Scientist: The target is an SMI1/KNR4 family protein from Gammaproteobacteria, possibly just one domain of it. The starting design is a 70-residue minibinder.

Target sequence: MVDIIDLKNRYDAIYGCEAVDERVVSNIEVQLGLTLPSDFKEISLFYSGGLLGGVSHHEIACIGDATNIVQETLTLRDAIGLQDNFIVIAEPSESLIVLNVAGNPSVIWCDAVEAKNLNSMNFANQPETWESYSDFFDYLIVEEEDE

Starting binder sequence: MSKRRKQRKALRGLEKQLYSVGEEIGITRQEVQEFKEHMADLLSEEDVKRLKDEENAKEVLREWKRRRSR

Backbone model:
């Protein structure tokens, strides 16, 4: 299991602490109708989204000028009927990264054209997956450190 | 800290401004997302300096969008 305190120290060394207000985290859960995984919430105490690991992540927020996980998730729910257990956390070029709060796996990075296959988990092109959000975050930090 | 990390850190400090500037010149939020990802690897110190000024940032975004369409 990845040590989240270690992740915090490594993130802070690169960018500095960018905590999300716990009330915003609660509001995200209310607006999306789900419970966020504990590791995601722990990481939100020092990370609020934005550029990491070469990917522009949606802000961990409900509103604002930048893209955010609430608006982008609700947009995809409306557009393709994405199930309520998925959160859109990033949309890198021709790709989609979602957090699956039901787990197994917890993070899925698939081709954008595979988004319609998320509900069935029956992919033509197999996605990259991580067992936990903290494992995914470690992957992103490793990408930053390999510079 | 590598030059790339320094430039990415500076860009992260300007991200909210980029969305506001983009909206004024007809560049979508998704296009700003793409700009951030592409420029993270390509930014010069001069590019970062230009992005700090609103009118220069508009020019940088317009130039980037023109180059994508070629």
């Amino acid at each position: 299991m990845v040590d989240i305190i270690d992740l915090k120290n490594r993130y802070d060394a690169i960018y500095g602490c960018e905590a999300v207000d716990e009330r915003v985290v609660s509001n995200i859960e209310v607006q999306l109708g789900l419970t966020l995984p504990s590791d995601f919430k722990e990481i939100s105490l020092f990370y609020s989204g934005g550029l990491l690991g070469g990917v522009s992540h949606h802000e961990i927020a409900c509103i604002g000028d930048a893209t955010n996980i609430v608006q982008e998730t609700l947009t995809l729910r409306d557009a393709i009927g994405l199930q309520d257990n998925f959160i859109v956390i990033a949309e890198p070029s021709e790709s989609l990264i979602v957090l699956n709060v039901a787990g197994n796996p917890s993070v899925i990075w698939c081709d954008a054209v595979e988004a319609k296959n998320l509900n069935s988990m029956n992919f033509a092109n197999q996605p990259e997956t991580w067992e936990s959000y903290s494992d995914f975050f470690d992957y992103l930090i490793v990408e930053e450190e390999d510079e | 800290m590598s030059k790339r990390r320094k430039q990415r850190k500076a860009l992260r400090g300007l991200e909210k401004q980029l969305y506001s500037v983009g909206e004024e010149i007809g560049i979508t939020r998704q296009e700003v997302q793409e700009f951030k990802e592409h420029m993270a690897d390509l930014l010069s110190e001069e590019d970062v300096k230009r992005l700090k000024d609103e009118e220069n940032a508009k020019e940088v975004l317009r130039e980037w969008k023109r180059r994508r369409s070629r």

What is the site like?

Colleague: It spans a helix bearing the target's Tyr11 and Tyr15, loops around Leu51, Ser56 and Thr67, and an acidic tail from Glu143 to Glu147. The binder meets it with two helices. All structures and binding changes here are computed predictions, with no measurement to confirm them.

Scientist: What happens with R5N and E37W together in the binder?

Colleague: That variant is predicted to bind far worse. The binder's Arg5 hydrogen-bonds to the backbone of the target's Glu144 and Glu145, while its Glu37 lies against the target's Val55 and Ser56. The variant has no reliable docked position, and either substitution could be responsible.

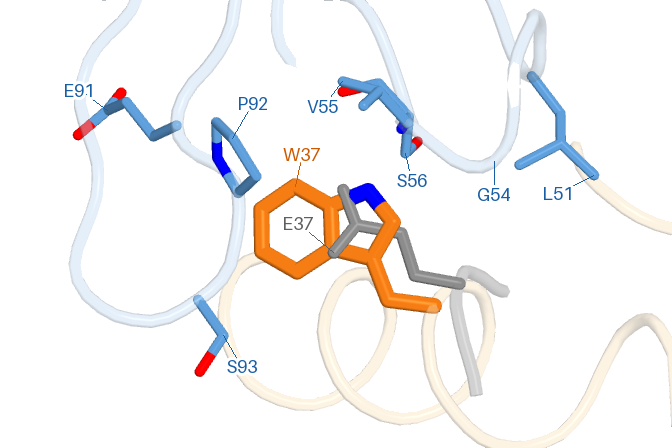
E37W overlaid on the earlier design's pose near target Val55, Ser56 and Pro92, with the old side chain gray, the new one orange and target residues blue. Throughout, dashed lines are the polar contacts of just the one model drawn; only those that persist from model to model count as bonds in the text.

Scientist: And Q33K, in the second helix?

Colleague: It is expected to be a weaker binder. The binder's Gln33 hydrogen-bonds to the target's Ser56 and Thr67. Lysine cannot both donate and accept as an amide does, which may matter here, though the variant's placement is uncertain.

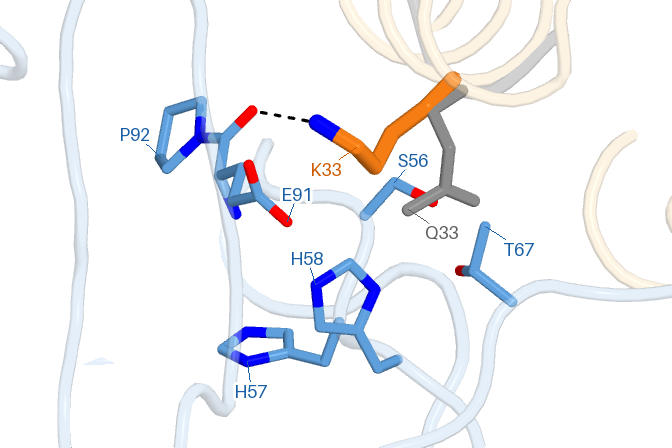
Q33K beside target Ser56, His58 and Thr67.

Scientist: How about K9H, in the first helix?

Colleague: The prediction is much worse binding. The binder's Lys9 rests against the target's Tyr15. Histidine is shorter and mostly uncharged, but without a dependable model of the complex, the cause is unclear.

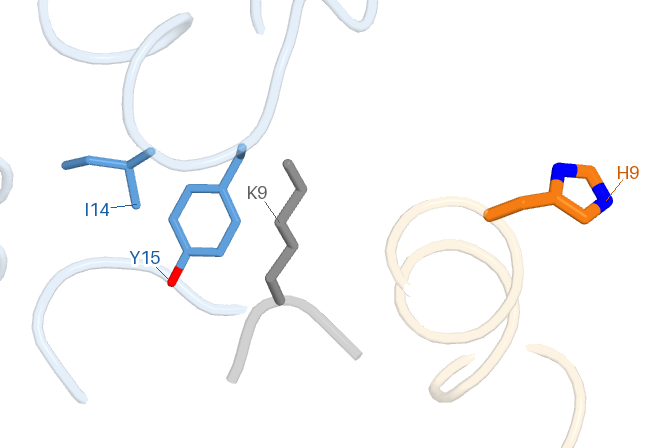
K9H overlaid on the earlier design's pose, near target Ile14 and Tyr15.

Scientist: What does R12K do?

Colleague: It is predicted to bind better, and becomes the current lead. Like the arginine, the binder's Lys12 touches the target's Tyr15, forms a salt bridge with Glu18 and hydrogen-bonds to the Gly49 backbone. It trades contacts with Ser48 and Gly50 for hydrogen bonds to Tyr11 and the Leu51 backbone. Its compact charged tip may fit better among these oxygens.

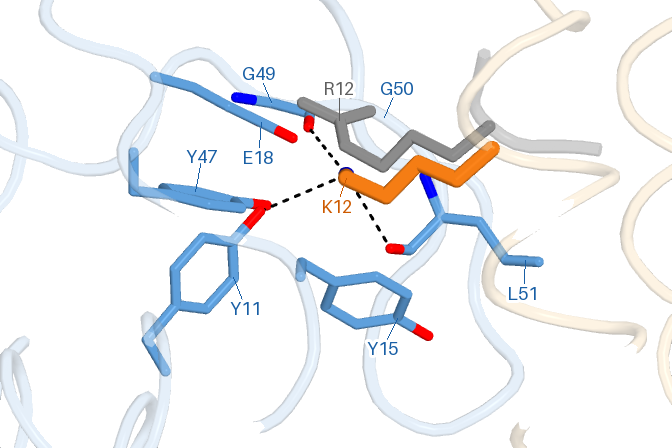
R12K among target Tyr11, Tyr15, Glu18, Gly49 and Leu51.

Scientist: What about K12Y at that position?

Colleague: This one is expected to be a far weaker binder than the current lead. No convincing complex emerges. Tyrosine cannot form the salt bridge to the target's Glu18, and its ring may crowd the neighboring loop.

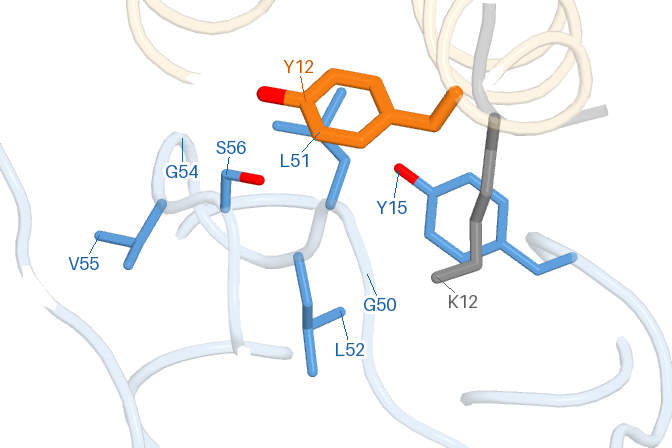
K12Y overlaid on the earlier design's pose, near target Tyr15, Gly50 and Leu51.

Scientist: Suppose R4H is paired with E37Y?

Colleague: The pair is predicted to bind much worse. The binder's Arg4 forms a salt bridge with the target's Glu147, and its Glu37 fits against the target's Val55, Ser56 and Pro92. Lost charge or added bulk could be at fault, but the variant cannot be placed reliably.

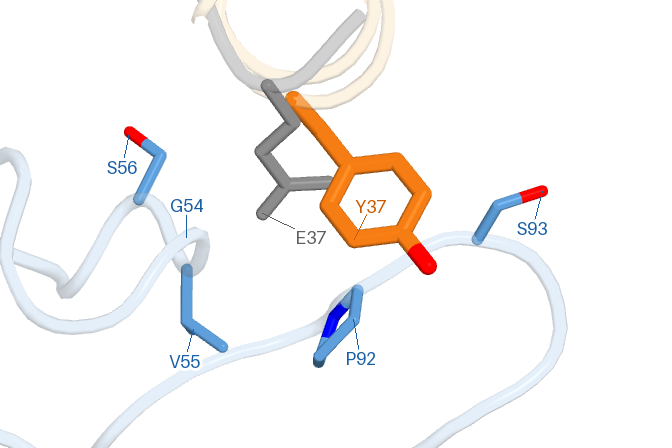
E37Y near target Val55, Ser56 and Pro92.

Scientist: And R4D with K16H?

Colleague: Together they are expected to make a weaker binder. The salt bridge to the target's Glu147 disappears, as does the faint contact between binder Lys16 and target Glu59. Neither new residue engages consistently, although binder Arg8 and Gln33 gain contacts. Removing positive charge near an acidic surface plausibly hurts, but the two effects cannot be separated.

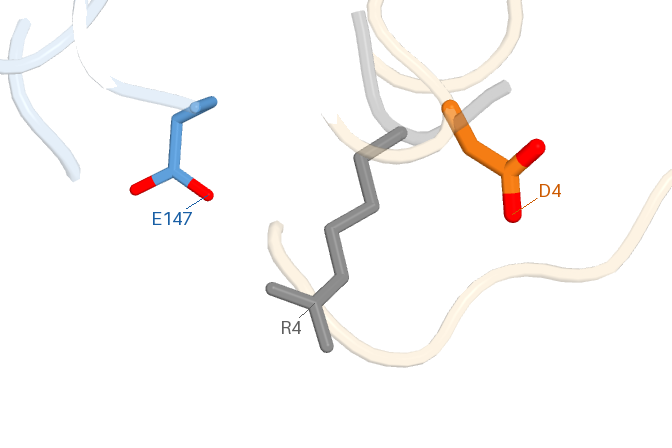
R4D with target Glu147.

Scientist: How does K36R fare?

Colleague: It is predicted to bind far worse, despite keeping the charge. The binder's Lys36 hydrogen-bonds to the target's Ser56. Arginine's broader tip may not fit there, though no trustworthy pose is available to show it.

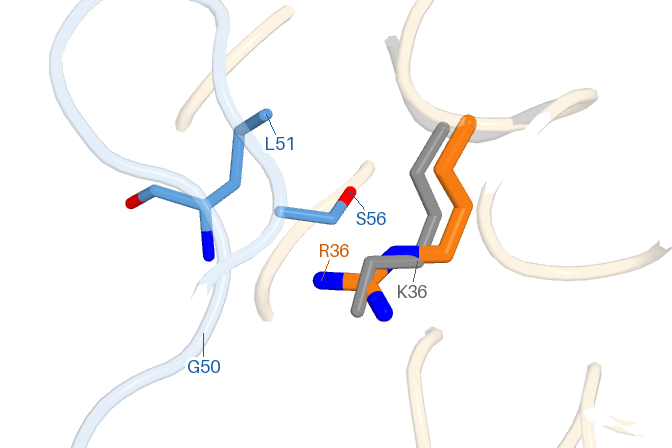
K36R near target Gly50, Leu51 and Ser56.

Scientist: What about Y19L?

Colleague: A much weaker binder is expected. The binder's Tyr19 lies against the target's Asp65 and Ala66. The leucine variant's position is unresolved, but a smaller, branched side chain may cover that loop less well than a flat ring.

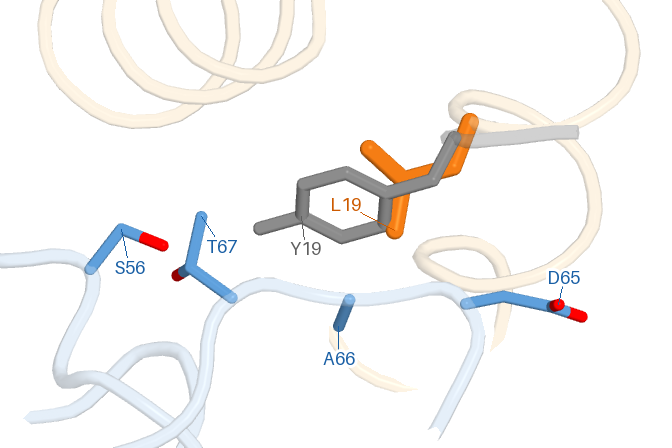
Y19L beside target Asp65, Ala66 and Thr67.

Scientist: And the charge reversal R29D?

Colleague: It is predicted to bind worse. The binder's Arg29 hydrogen-bonds to the target's Gln71 and the backbone of Gly64 and Asp65. Aspartate, short and unable to donate such bonds, keeps only the contact with Thr67. Binder Arg5 also shifts, losing its bond to target Glu145 and touching Ile14.

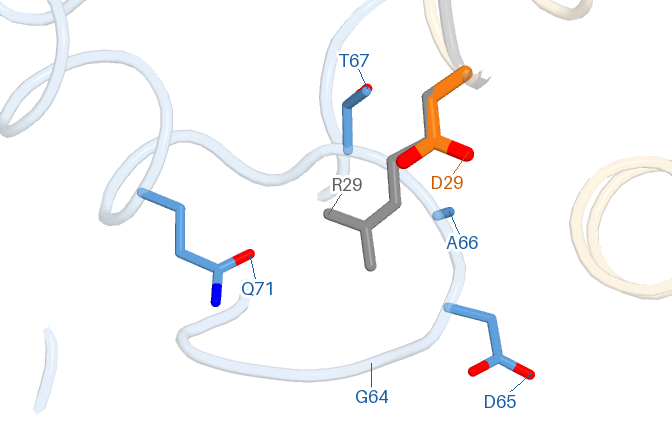
R29D near target Gly64, Asp65, Thr67 and Gln71.

Scientist: What does K12F give?

Colleague: Far worse predicted binding, with no credible docking. Phenylalanine offers neither Lys12's charge nor its hydrogen bonds. Together with the tyrosine result, this suggests that this part of the target prefers a flexible cation to a ring.

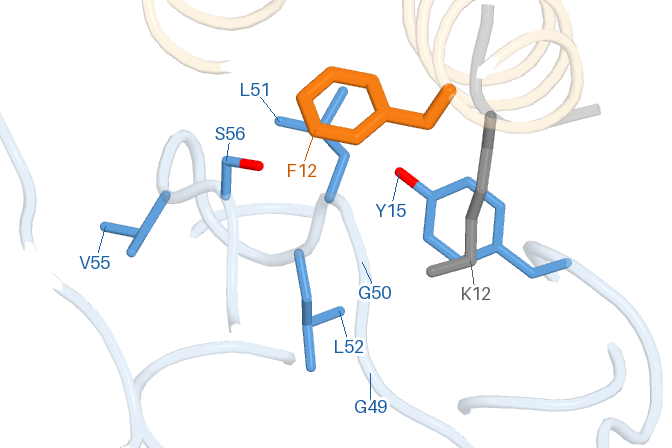
K12F overlaid on the earlier design's pose, near target Tyr15, Gly49 and Leu51.

Scientist: How about E15Y with K16A?

Colleague: That variant is expected to be a far weaker binder. The binder's Glu15 sits near a like charge, the target's Glu59, but also touches Gly50 and hydrogen-bonds to the Leu51 backbone. Binder Lys16 only grazes Glu59. Losing the backbone bond may outweigh any relief of repulsion, but the geometry is uncertain and neither substitution is isolated.

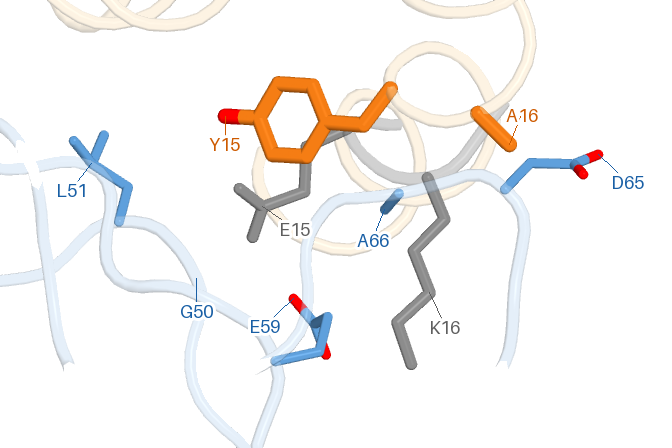
E15Y and K16A near target Gly50, Leu51 and Glu59.

Scientist: And R5E alone?

Colleague: It is predicted to bind much worse, and finds no clear position on the target. Glutamate cannot donate Arg5's hydrogen bonds to the backbone of target Glu144 and Glu145, and the acidic tail probably repels it.

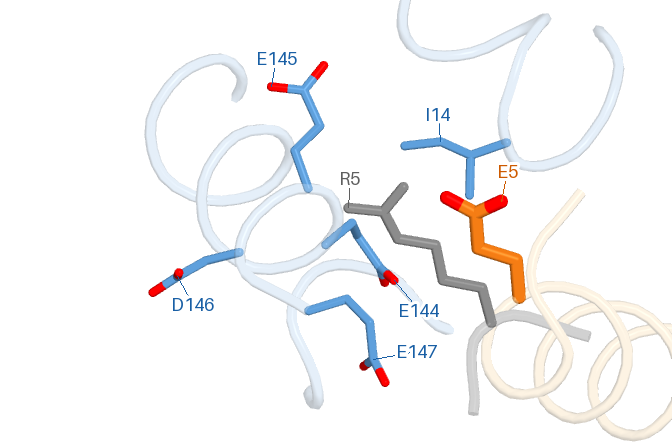
R5E near target Ile14, Glu144, Glu145 and Glu147.

Scientist: What happens with E37I?

Colleague: The variant is expected to be a weaker binder. Isoleucine still touches the target's Val55 and Ser56, but loses Pro92 and the hydrogen bond to the Ser56 backbone. Binder Gln33 also gives up that backbone for a bond to target His58. Nonpolar contact alone seems insufficient here.

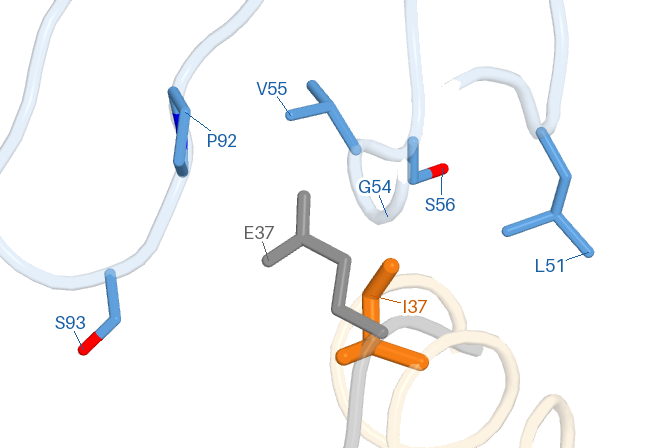
E37I beside target Val55, Ser56 and Pro92.

Scientist: What about R29K with A40Q?

Colleague: This pair is predicted to bind far better, and becomes the current lead. The binder's Lys29 keeps the backbone bonds to target Gly64 and Asp65 and lies along Asp65 to Thr67, though the Gln71 bond goes. Where binder Ala40 only brushes the target's Leu51, Gln40 reaches both Leu51 and Gly54, hydrogen-bonding to the latter's backbone. Binder Arg4 and Arg8 also gain salt bridges to target Glu143. Either substitution, or both, could account for the gain.

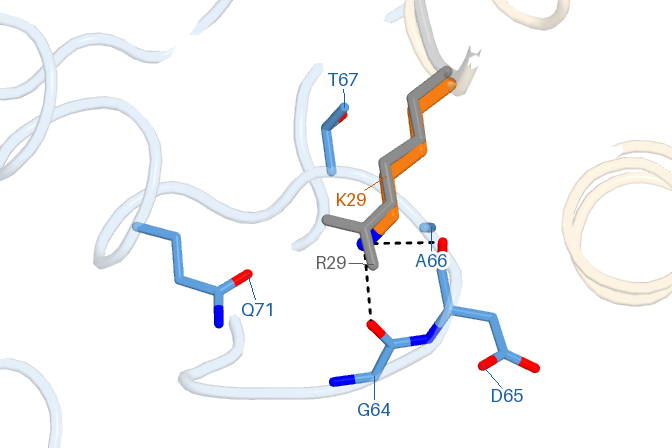
R29K near target Gly64, Asp65, Ala66, Thr67 and Gln71.

Scientist: How does Q7K compare?

Colleague: It is predicted to bind worse than the current lead. Neither side chain makes lasting contact with the target, so the contacts leave this unexplained.

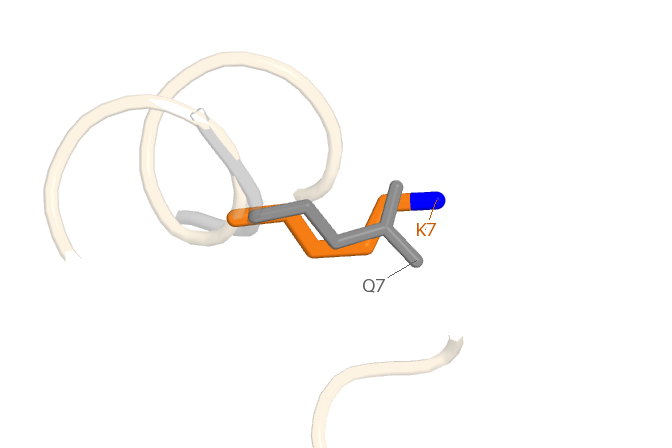
Q7K, with no target residue close enough to be drawn.

Scientist: And K9H on the current lead?

Colleague: Again it is expected to be a much weaker binder. Lys9 only skims the target's Ile14 and Tyr15, whereas histidine rests on Tyr15 and hydrogen-bonds to the Ile14 backbone. Binder Arg8 and Lys16 gain salt bridges, but binder Arg4 loses its bonds to target Glu143 and Glu144. Local gains may come at the expense of that hold on the tail.

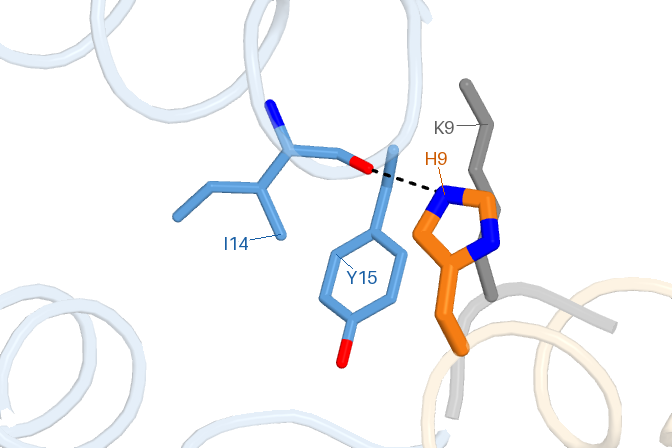
K9H beside target Ile14 and Tyr15.

Scientist: What does Q30Y do?

Colleague: It is expected to be a stronger binder, and becomes the current lead. The binder's Gln30 has no consistent partner, while tyrosine lies against the target's Thr67 and Glu72 and hydrogen-bonds to Glu72. Its ring and hydroxyl apparently make up for binder Lys29 losing its contacts with target Gly64 and Asp65.

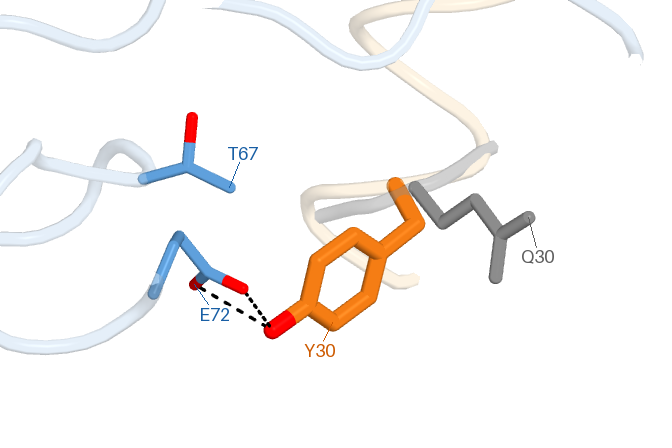
Q30Y with target Thr67 and Glu72.

Scientist: And Q33K in this setting?

Colleague: It is predicted to bind about as well, so the current lead stays. Lysine loses Gln33's hydrogen bonds to target Ser56 and Thr67, but still touches Ser56, reaches His58 and bonds to the Glu91 backbone. Binder Lys29 gains a bond to target Gln71, while binder Glu37 loses target Pro92. These trades may cancel, and the earlier penalty seems to depend on the surrounding residues.

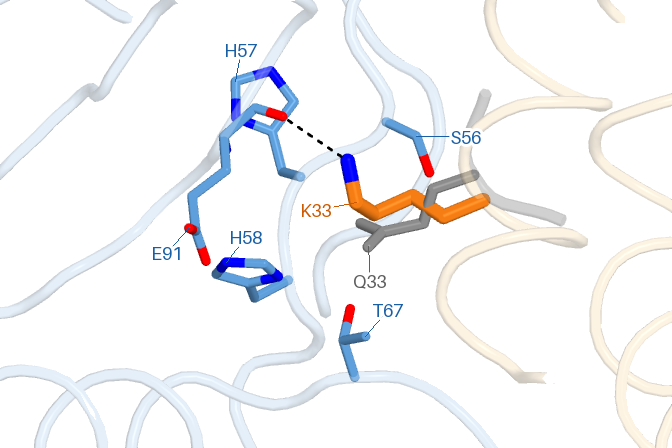
Q33K among target Ser56, His58, Thr67 and Glu91.

Scientist: Which design comes out best overall?

Colleague: The one carrying R12K, R29K, Q30Y and A40Q. It is predicted to bind far better than the starting design, with a confidently modelled interface.

Final binder sequence: MSKRRKQRKALKGLEKQLYSVGEEIGITKYEVQEFKEHMQDLLSEEDVKRLKDEENAKEVLREWKRRRSR

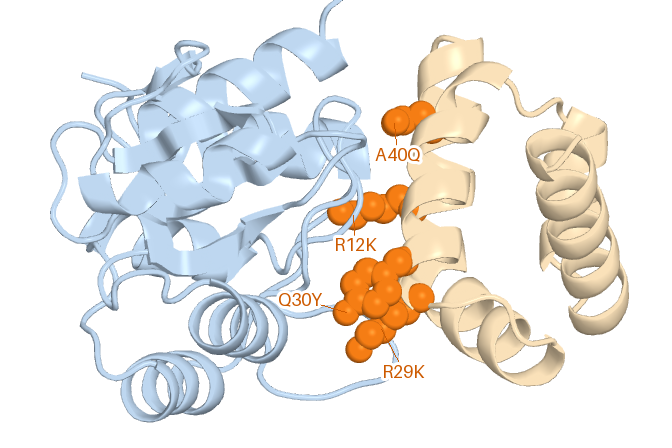
The final complex, with the target pale blue, the binder pale orange and side chains that differ from the start as orange spheres.

Scientist: So what does this target want from a binder?

Colleague: On the binder's first helix, the predictions favor arginines at 4, 5 and 8 toward the target's acidic tail, and lysine at 9. Position 12 suits a lysine that reaches the target's Tyr11, Glu18 and loop backbone. The favored design also keeps Glu15 against target Leu51, and Tyr19 over target Asp65 and Ala66.

On the second helix, they favor Lys36 and Glu37 hydrogen-bonding to target Ser56, with glutamine the safer choice at 33, and Tyr30 reaching target Glu72. Lys29 near target Thr67 and Gln40 at target Gly54 are favored as a pair.

They argue against acidic residues at binder positions 5 and 29, rings at 12, histidine at 9, leucine at 19 and isoleucine at 37. Aromatics at 15 and 37 and replacements for Arg4 also look unfavorable, though only within paired substitutions. Positive charge alone is not enough: arginine at 36 and lysine at 7 are both predicted to bind worse.